# Reading a Binder Interface on an ArsR-Family Regulator

## The site and the starting design

The target is a transcriptional regulator of the ArsR family from Bacillota, a family of DNA-binding proteins. The site poses a mixed chemical problem. Much of it is basic, with arginines and lysines spread over a helix and the segments around it, but aromatic, greasy and acidic residues sit among them. A binder has to answer the positive charge without neglecting the rest.

Every structure and every outcome described here is computed by a structure prediction model, and none has been checked at the bench.

Target sequence: MLDTNHETCCNVVHEDAVNDCVEQLSDSVVERLSETFKVLADPTRIRILYNLSKRELCVCDLAEILGMTQSAVSHQLRYLKALRLVKSRREGNTVYYRHDDAHTMGLLQMAIDHATHIGAERGNIE

Starting binder sequence: SFQPLYFTNEEAKAKMAELIEQLRASTDPDEAERLADDIFGLAFVLYERETDSDKKARIGELLDQADALQHQQDYSGAADVFEQILAVARQ

In silico complex, binder last:
Amino acid sequence: MLDTNHETCCNVVHEDAVNDCVEQLSDSVVERLSETFKVLADPTRIRILYNLSKRELCVCDLAEILGMTQSAVSHQLRYLKALRLVKSRREGNTVYYRHDDAHTMGLLQMAIDHATHIGAERGNIE
Amino acid sequence: SFQPLYFTNEEAKAKMAELIEQLRASTDPDEAERLADDIFGLAFVLYERETDSDKKARIGELLDQADALQHQQDYSGAADVFEQILAVARQ
Repeated sequence: MLDTNHETCCNVVHEDAVNDCVEQLSDSVVERLSETFKVLADPTRIRILYNLSKRELCVCDLAEILGMTQSAVSHQLRYLKALRLVKSRREGNTVYYRHDDAHTMGLLQMAIDHATHIGAERGNIE
Repeated sequence: SFQPLYFTNEEAKAKMAELIEQLRASTDPDEAERLADDIFGLAFVLYERETDSDKKARIGELLDQADALQHQQDYSGAADVFEQILAVARQ
């Protein structure tokens, strides 16, 4: 087995590489990012946010679309609203929800595009 | 300013106590709804992070009760339930 990448070192710290990476995220920023991704990592929340990216929906319609109870869907929507990822409005006796965070929705859409292999199907991306 | 995800468990518990007092003192329904939503978010973060199955189940039941009371605009009742959630979370 040949390893042509070790002309200068093996098992040593490379000062030029370390110096190129001097700027670091703070611990608090890393924790906030981790919590954001945990919200997006839930299959139910993915499905809710995906459907709300298409249009405004009430709890009854979301429950029907997802094959879930209204209580379970309502629970998640209240959480997402408290996190300011969705908004609600009342029209008569019905509460409608819509997405409310373009950055998080953008992250979700990029992940969807990747998972459906759209980037891979378009060949070699430079 | 206020993102429940960015609170540690201890910060969330302390913030819940503070906001519950404000909720009980509120006479403006729009303010009460905003306070209740913020408290609900903190409680939900504690629920999602809870690893003890009995505590998690109890907090979940109380979240359902708080949601129902908020839907009825019974913010005094919701405050009572939020205090129960906080008590369970502190055990």

The binder is a minibinder of 91 residues that meets the target with an N-terminal loop and two helices, helix 2 and helix 3. In the loop, the binder's P4 and L5 pack against the target's L83, and L5 also reaches E35 and V39. On helix 2, the binder's D37, D38, E48 and R49 form salt bridges with the target, while F40, F44 and V45 supply nonpolar surface. On helix 3, the binder's D64 pairs with the target's H75, and D67 with R78.

Each mutant below is built on the current lead, the best design so far, and is compared with it.

## Helix 3 at R78, helix 2 at Y79

The first mutant carries one replacement, D67K, in the middle of helix 3. It is predicted to impair binding severely, so the starting design remains the current lead. In that design, the binder's D67 packs on the target's R78 and forms a salt bridge with it. For the mutant, the model finds no placement it trusts, so there are no new contacts to read. The likely reason is charge: lysine puts a positive group where the target already presents one.

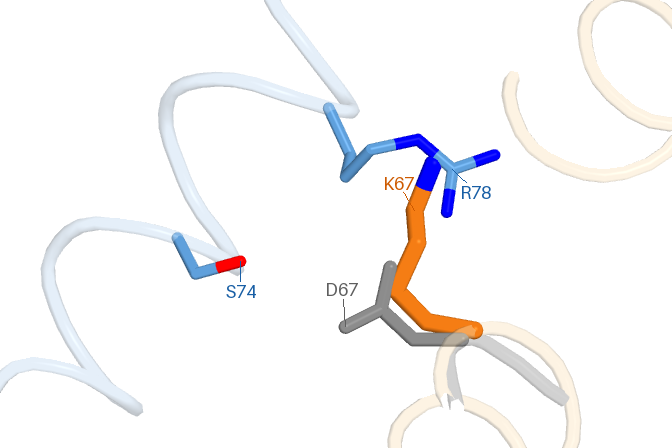
D67K on the binder, laid onto the earlier design's pose near the target's S74 and R78, with the old side chain in gray, the new one in orange and the target's residues in blue. Here and below, any dashes link polar atoms that lie close in one sampled model; some don't hold up in repeat predictions, and the text doesn't count them.

The next mutant combines two replacements on helix 2, G41F and F44L. Predicted binding is greatly reduced, and the lead does not change. Before the edits, the binder's G41 only grazes the target's Y79 and A82, while F44 packs against H75 and Y79. Afterwards the model offers no reliable pose. One possible reason is size, since phenylalanine is far bulkier than the glycine it replaces at a close approach. The two edits come together, however, so neither can be singled out.

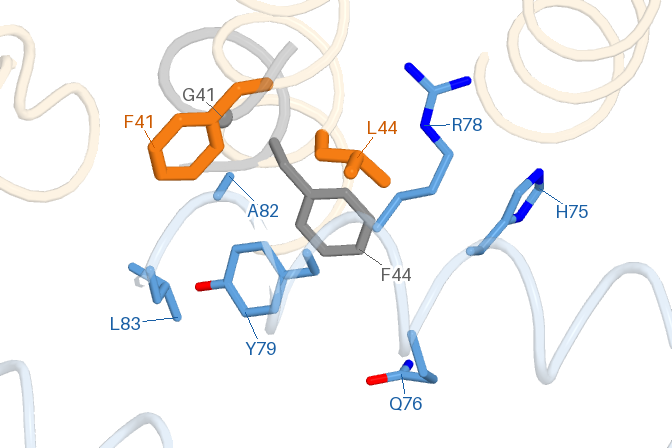
G41F and F44L on helix 2 of the binder, with the target's H75, Q76, R78, Y79, A82 and L83.

## Around H75 and E35

Now come G60W, on helix 3, and Q73E, in the loop that follows it. This mutant is expected to be a stronger binder, and it becomes the current lead. The binder's G60 hardly meets the target's H75, whereas W60 packs against it. Q73 has no lasting contact with the target, and E73 comes just within reach of R90. Elsewhere, the binder's D64 gains an H-bond to the target's S71. A plausible reading is that a large aromatic side chain gives H75 a surface that glycine cannot. The share owed to each replacement remains unknown.

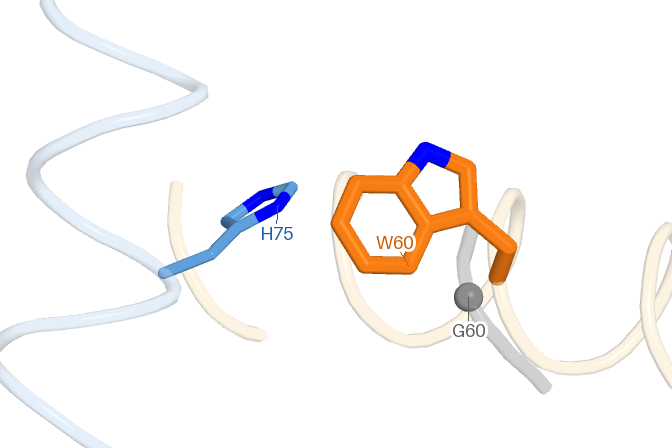
G60W on helix 3 of the binder, beside the target's H75.

In the N-terminal loop, the replacement is L5H, made alone. It is predicted to improve binding and is carried forward. Remarkably, the residue's own list of partners stays the same: L5 and H5 both pack on the target's E35, V39 and L83. The changes lie around it. The binder's Y6 now packs on E35 and F44 on Q76, while Q3 lets go of L83 and E48 comes near D42, an acid beside an acid. Histidine is polar as well as aromatic, which may suit a spot where an acid sits among greasy residues, but the contacts alone do not settle why the prediction improves.

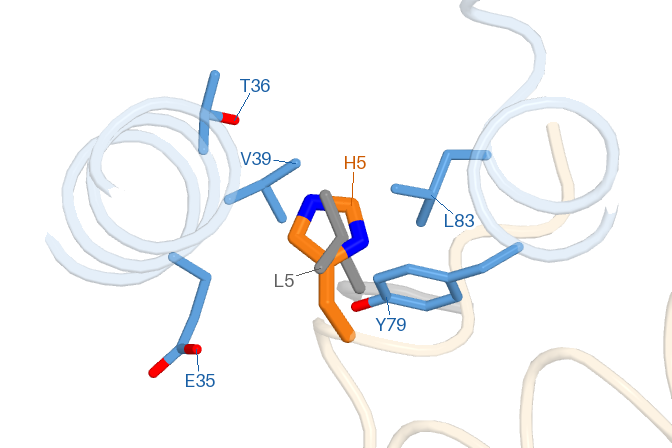
L5H in the N-terminal loop of the binder, with the target's E35, T36, V39, Y79 and L83.

## The basic stretch from R78 to K81

Three acidic positions change at once in the next mutant: E33D and D37S on helix 2, and D67E on helix 3. The combination is predicted to impair binding severely, and the lead stands. In the lead, the binder's E33 and D37 both form salt bridges with the target's K81, and D37 also pairs with R78. D67 pairs with R78 too, while making an H-bond to S74 and packing on H75. The mutant yields no dependable pose. D37S is the only one of the three that removes a charge, which may matter beside two basic residues. Even so, E33D and D67E change side-chain length, and nothing here separates the three.

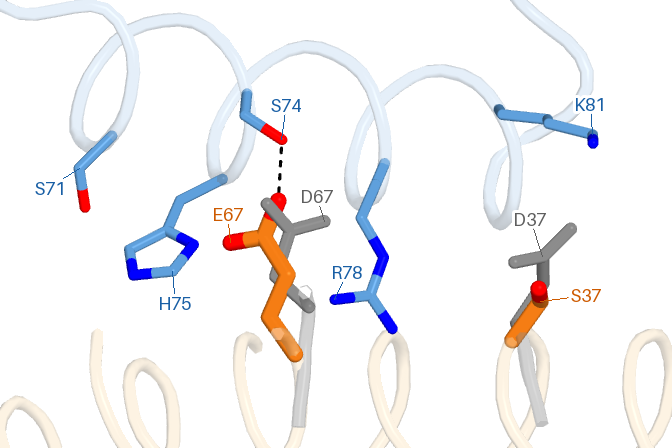
D37S and D67E on the binder, with the target's S71, S74, H75, R78 and K81.

The following mutant also has three replacements: F2I in the N-terminal loop, F40W on helix 2 and Q70L on helix 3. Predicted binding is improved, and this becomes the current lead. At position 2, either residue makes only slight contact with the target's A82 and R84. At position 70, both glutamine and leucine pack on R78. The clearest local change is at position 40. Phenylalanine packs on H75 and R78, and tryptophan keeps both contacts while its side chain adds an H-bond to the backbone of H75. There are losses as well: the binder's D37 gives up its salt bridge with R78, and H71 its backbone H-bond to R90. Tryptophan's mix of aromatic surface and polar NH may account for part of the gain, though the credit cannot be divided with certainty.

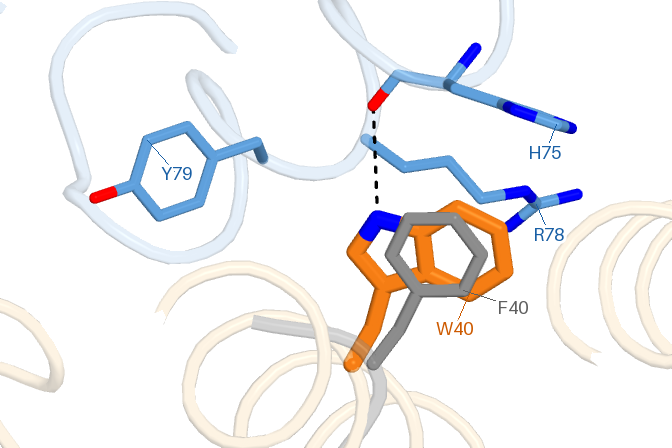
F40W on helix 2 of the binder, with the target's H75, R78 and Y79.

W40D then tests the same position by itself. It is expected to hurt binding badly, and the lead is kept. The tryptophan's packing on the target's H75 and R78 and its H-bond to the backbone of H75 have no visible successor, because the model does not settle on a pose. Aspartate might seem a natural partner for R78, but it is small and has no aromatic surface. The inference is that charge alone cannot stand in for the ring here.

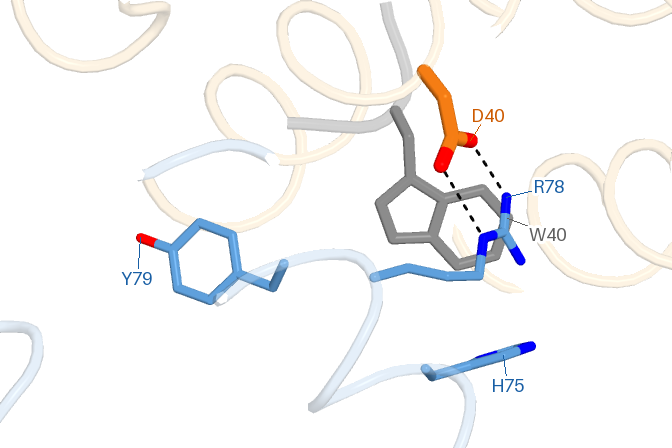
W40D on helix 2 of the binder, with the target's H75, R78 and Y79.

## Along helix 3

H71F is a single replacement toward the end of helix 3. It is predicted to improve binding, and the lead now includes it. The binder's H71 makes only light contact with the target's R78 and R90. F71 packs on V95, and its backbone forms an H-bond to R90. A nonpolar ring next to a nonpolar valine is a sensible match, and since this edit is made alone, the predicted gain belongs to it.

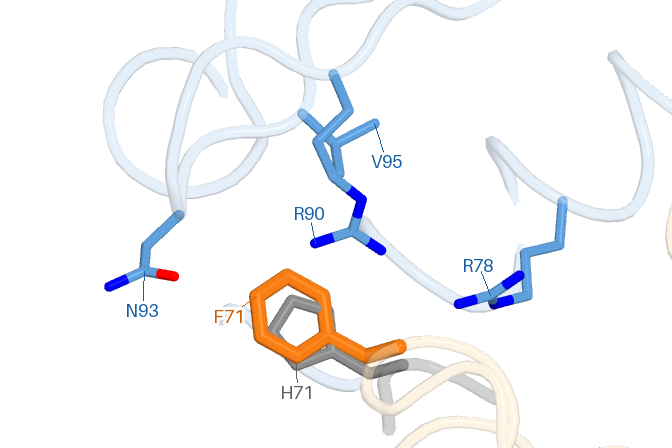
H71F on helix 3 of the binder, with the target's R78, R90, N93 and V95.

The next mutant joins S1Y, at the start of the binder, to L63T and D67G on helix 3. It is expected to be a much weaker binder, and the lead is unchanged. Y1 gains packing on the target's R84, which S1 merely grazes. Position 63 stays at the edge of H75 with either residue. Position 67 loses most: D67 makes an H-bond to S74, packs on H75 and R78 and forms a salt bridge with R78, while G67 keeps only the backbone H-bond to R78. The binder's D64 also loses its H-bond to H75. Glycine has no side chain to offer R78, which probably contributes, but three edits share the result.

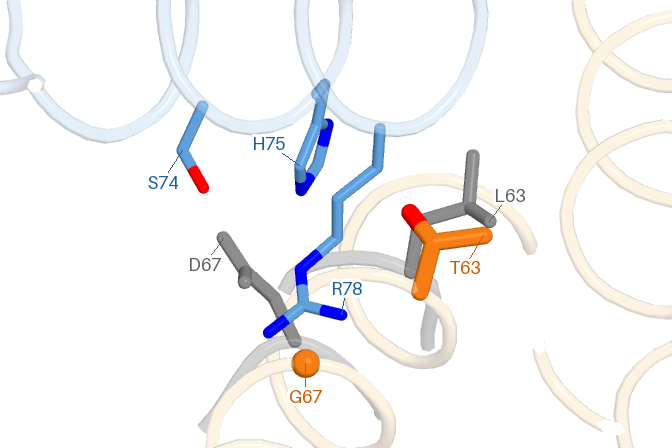
L63T and D67G on helix 3 of the binder, with the target's S74, H75 and R78.

## Helix 2 from K81 to R45

D37W is made alone on helix 2. Predicted binding is sharply reduced, and the lead stays in place. The binder's D37 packs on the target's K81 and forms a salt bridge with it, whereas the mutant has no pose firm enough to interpret. Tryptophan is neutral, so it cannot repay the lost charge pairing, and this is the likeliest reason.

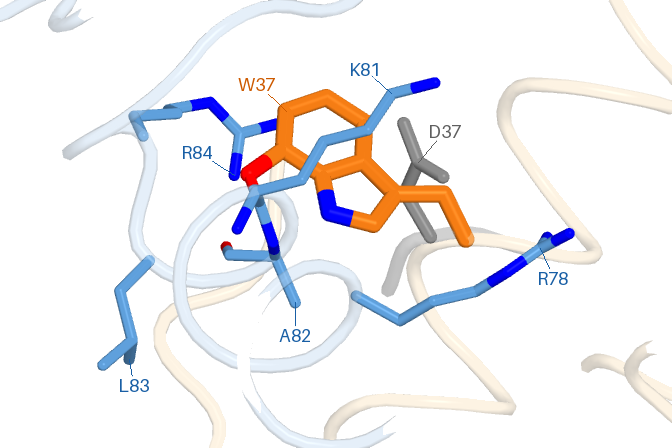
D37W on helix 2 of the binder, with the target's R78, K81, A82, L83 and R84.

Two further helix 2 positions change together in W40Y and E48W. The pair is predicted to impair binding severely, so it is set aside. In the lead, the binder's W40 packs on the target's H75, R78 and Y79 and makes its H-bond to the backbone of H75. E48 forms a salt bridge with R45, despite lying near the acidic D42. No trustworthy pose emerges for the mutant. E48W removes the charge that answers R45, a plausible cause, but the effect of W40Y cannot be told apart from it.

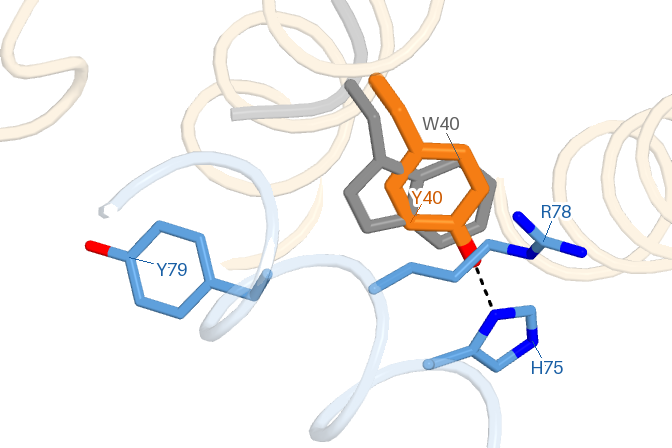
W40Y on helix 2 of the binder, with the target's H75, R78 and Y79.

F44H swaps one aromatic ring for another. Predicted binding is unchanged, and the lead keeps its phenylalanine. The binder's F44 packs on the target's H75, Q76 and Y79, while H44 retains only Y79. The contacts do not explain why losing two partners costs nothing; perhaps keeping a ring against Y79 is enough.

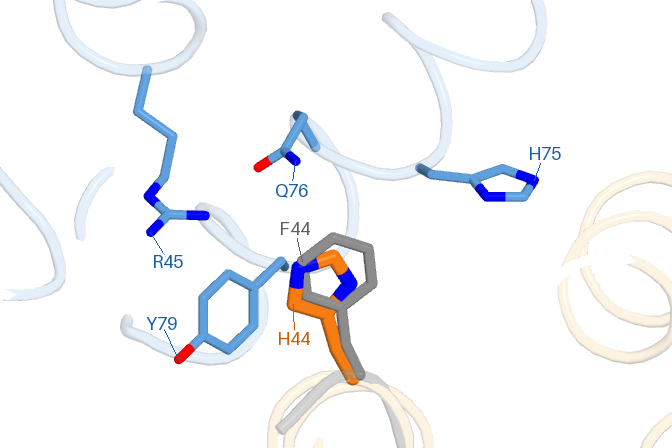
F44H on helix 2 of the binder, with the target's R45, H75, Q76 and Y79.

With D38A, a charged side chain is cut back to a methyl group. The mutant is predicted to bind about as well as the lead, which is retained. The binder's D38 forms a salt bridge with the target's R84, and A38 has no lasting contact at all. This salt bridge therefore seems to add little in the model, a reminder that a contact on a list is not proof of its worth.

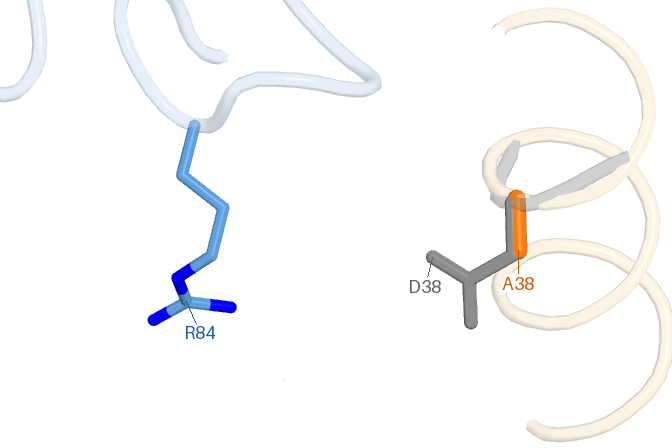
D38A on helix 2 of the binder, with the target's R84.

E48A makes the same kind of cut further along the helix. Here the mutant is expected to be a far weaker binder, and E48 stays. The salt bridge with the target's R45 disappears, and A48 puts nothing steady in its place. The binder's W40 also loses its H-bond to the backbone of H75, and F44 its packing on Q76. Losing the negative charge opposite R45 is the likely cause.

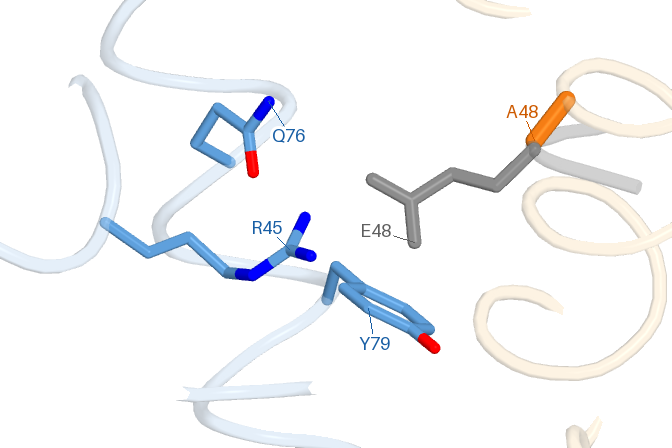
E48A on helix 2 of the binder, with the target's R45, Q76 and Y79.

E48Q is a finer test, because glutamine is close to glutamate in size but carries no charge. It too is predicted to impair binding severely, and the lead holds. Q48 only brushes the target's R45 and Y79. In the loop, the binder's H5 leaves V39 and L83 to pack on Y79 and H-bond to it, and Y6 gains an H-bond to the backbone of E31. On helix 3, D64 no longer packs on H75. Together with E48A, this suggests that position 48 needs its charge, not merely its length or polarity.

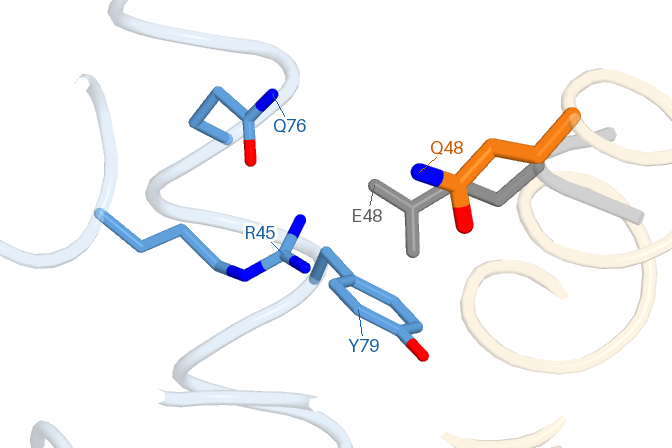
E48Q on helix 2 of the binder, with the target's R45, Q76 and Y79.

## The N-terminal loop

P4L is made alone in the loop. Predicted binding is unchanged, and the lead keeps its proline. The binder's P4 packs on the target's L83, and L4 adds Y79. Its neighbors shift: H5 trades V39 and L83 for packing on K38 and an H-bond to Y79, while Y6 gives up R32 and gains an H-bond to the backbone of E31. The gains and losses may simply offset each other.

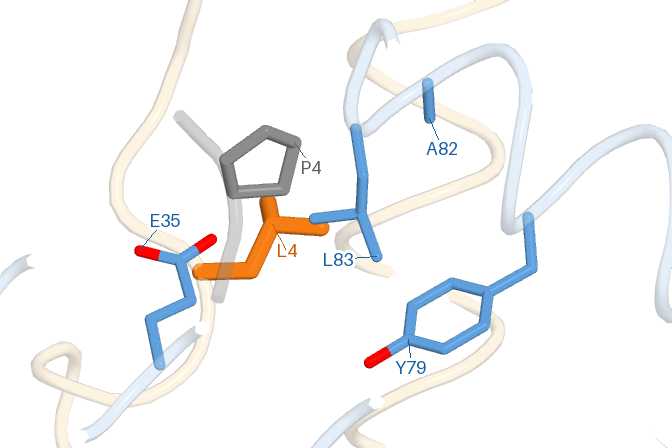
P4L in the N-terminal loop of the binder, with the target's E35, Y79, A82 and L83.

Another mutant combines Y6D in the loop with L63M and L70F on helix 3. It is predicted to impair binding, and the current lead is not replaced. The binder's Y6 packs on the target's R32 and E35 and makes an H-bond to T36. D6 has none of these and instead sits near E35, acid against acid. M63 still just skims H75, and F70 still packs on R78, as the leucines do. H5 again moves from V39 and L83 to an H-bond with Y79, and D64 loses its packing on H75. Repulsion between D6 and E35 is a reasonable suspect, but the three edits are not separated.

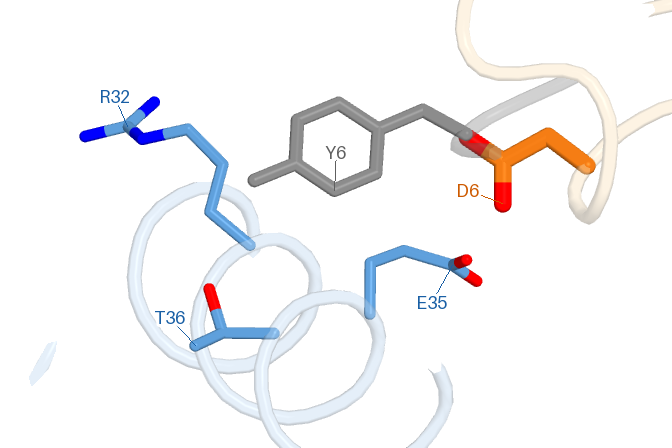
Y6D in the N-terminal loop of the binder, with the target's R32, E35 and T36.

## The assembled interface

The best design overall is the lead that emerges with H71F. It carries G60W, Q73E, L5H, F2I, F40W, Q70L and H71F, and it is predicted to be a far stronger binder than the starting design. Its modelled interface is confident, and E73 now forms a salt bridge with the target's R90.

Final binder sequence: SIQPHYFTNEEAKAKMAELIEQLRASTDPDEAERLADDIWGLAFVLYERETDSDKKARIWELLDQADALLFQEDYSGAADVFEQILAVARQ

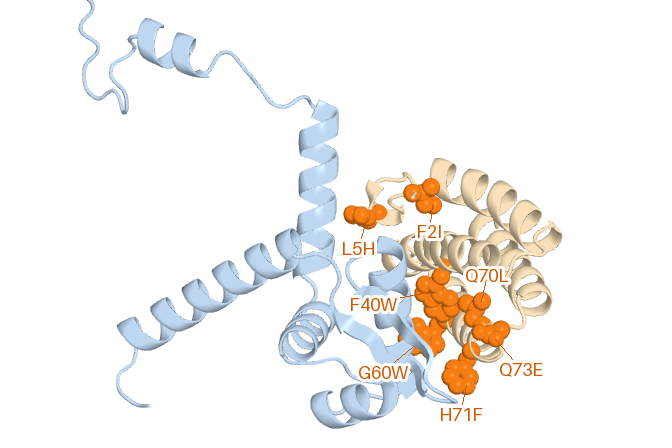
The whole final complex, with the target in pale blue, the binder in pale orange and the side chains that differ from the start as orange spheres.

## What this target wants from a binder

The predictions favor acids at a few chosen places. Position 48 has the clearest case: glutamate faces the target's R45, and both alanine and glutamine, each tried alone, are predicted to be costly. Position 37 favors aspartate opposite K81, since tryptophan alone does badly. Position 67 favors aspartate near R78: lysine alone does badly, while glutamate and glycine fail only in company, so their own effects stay open.

They also favor broad aromatic surface around H75. Tryptophan at position 40 cannot be exchanged for aspartate, though tyrosine has not been judged alone. Tryptophan at position 60 looks helpful, but it arrives together with Q73E. Phenylalanine at position 71, beside V95, improves the prediction by itself, as does histidine at position 5, near E35, V39 and L83.

Other positions look more forgiving. Position 44 accepts phenylalanine or histidine, position 4 proline or leucine, and position 38 does without its acid. Tyrosine at position 6 is worth keeping, though the evidence against aspartate there is shared with other edits.

What to avoid, then, is positive charge facing R78, loss of the acids facing R45 and K81, and a small acid in place of the large ring at position 40. The broader lesson is to match each part of the site in kind, and to test a contact before trusting that it matters.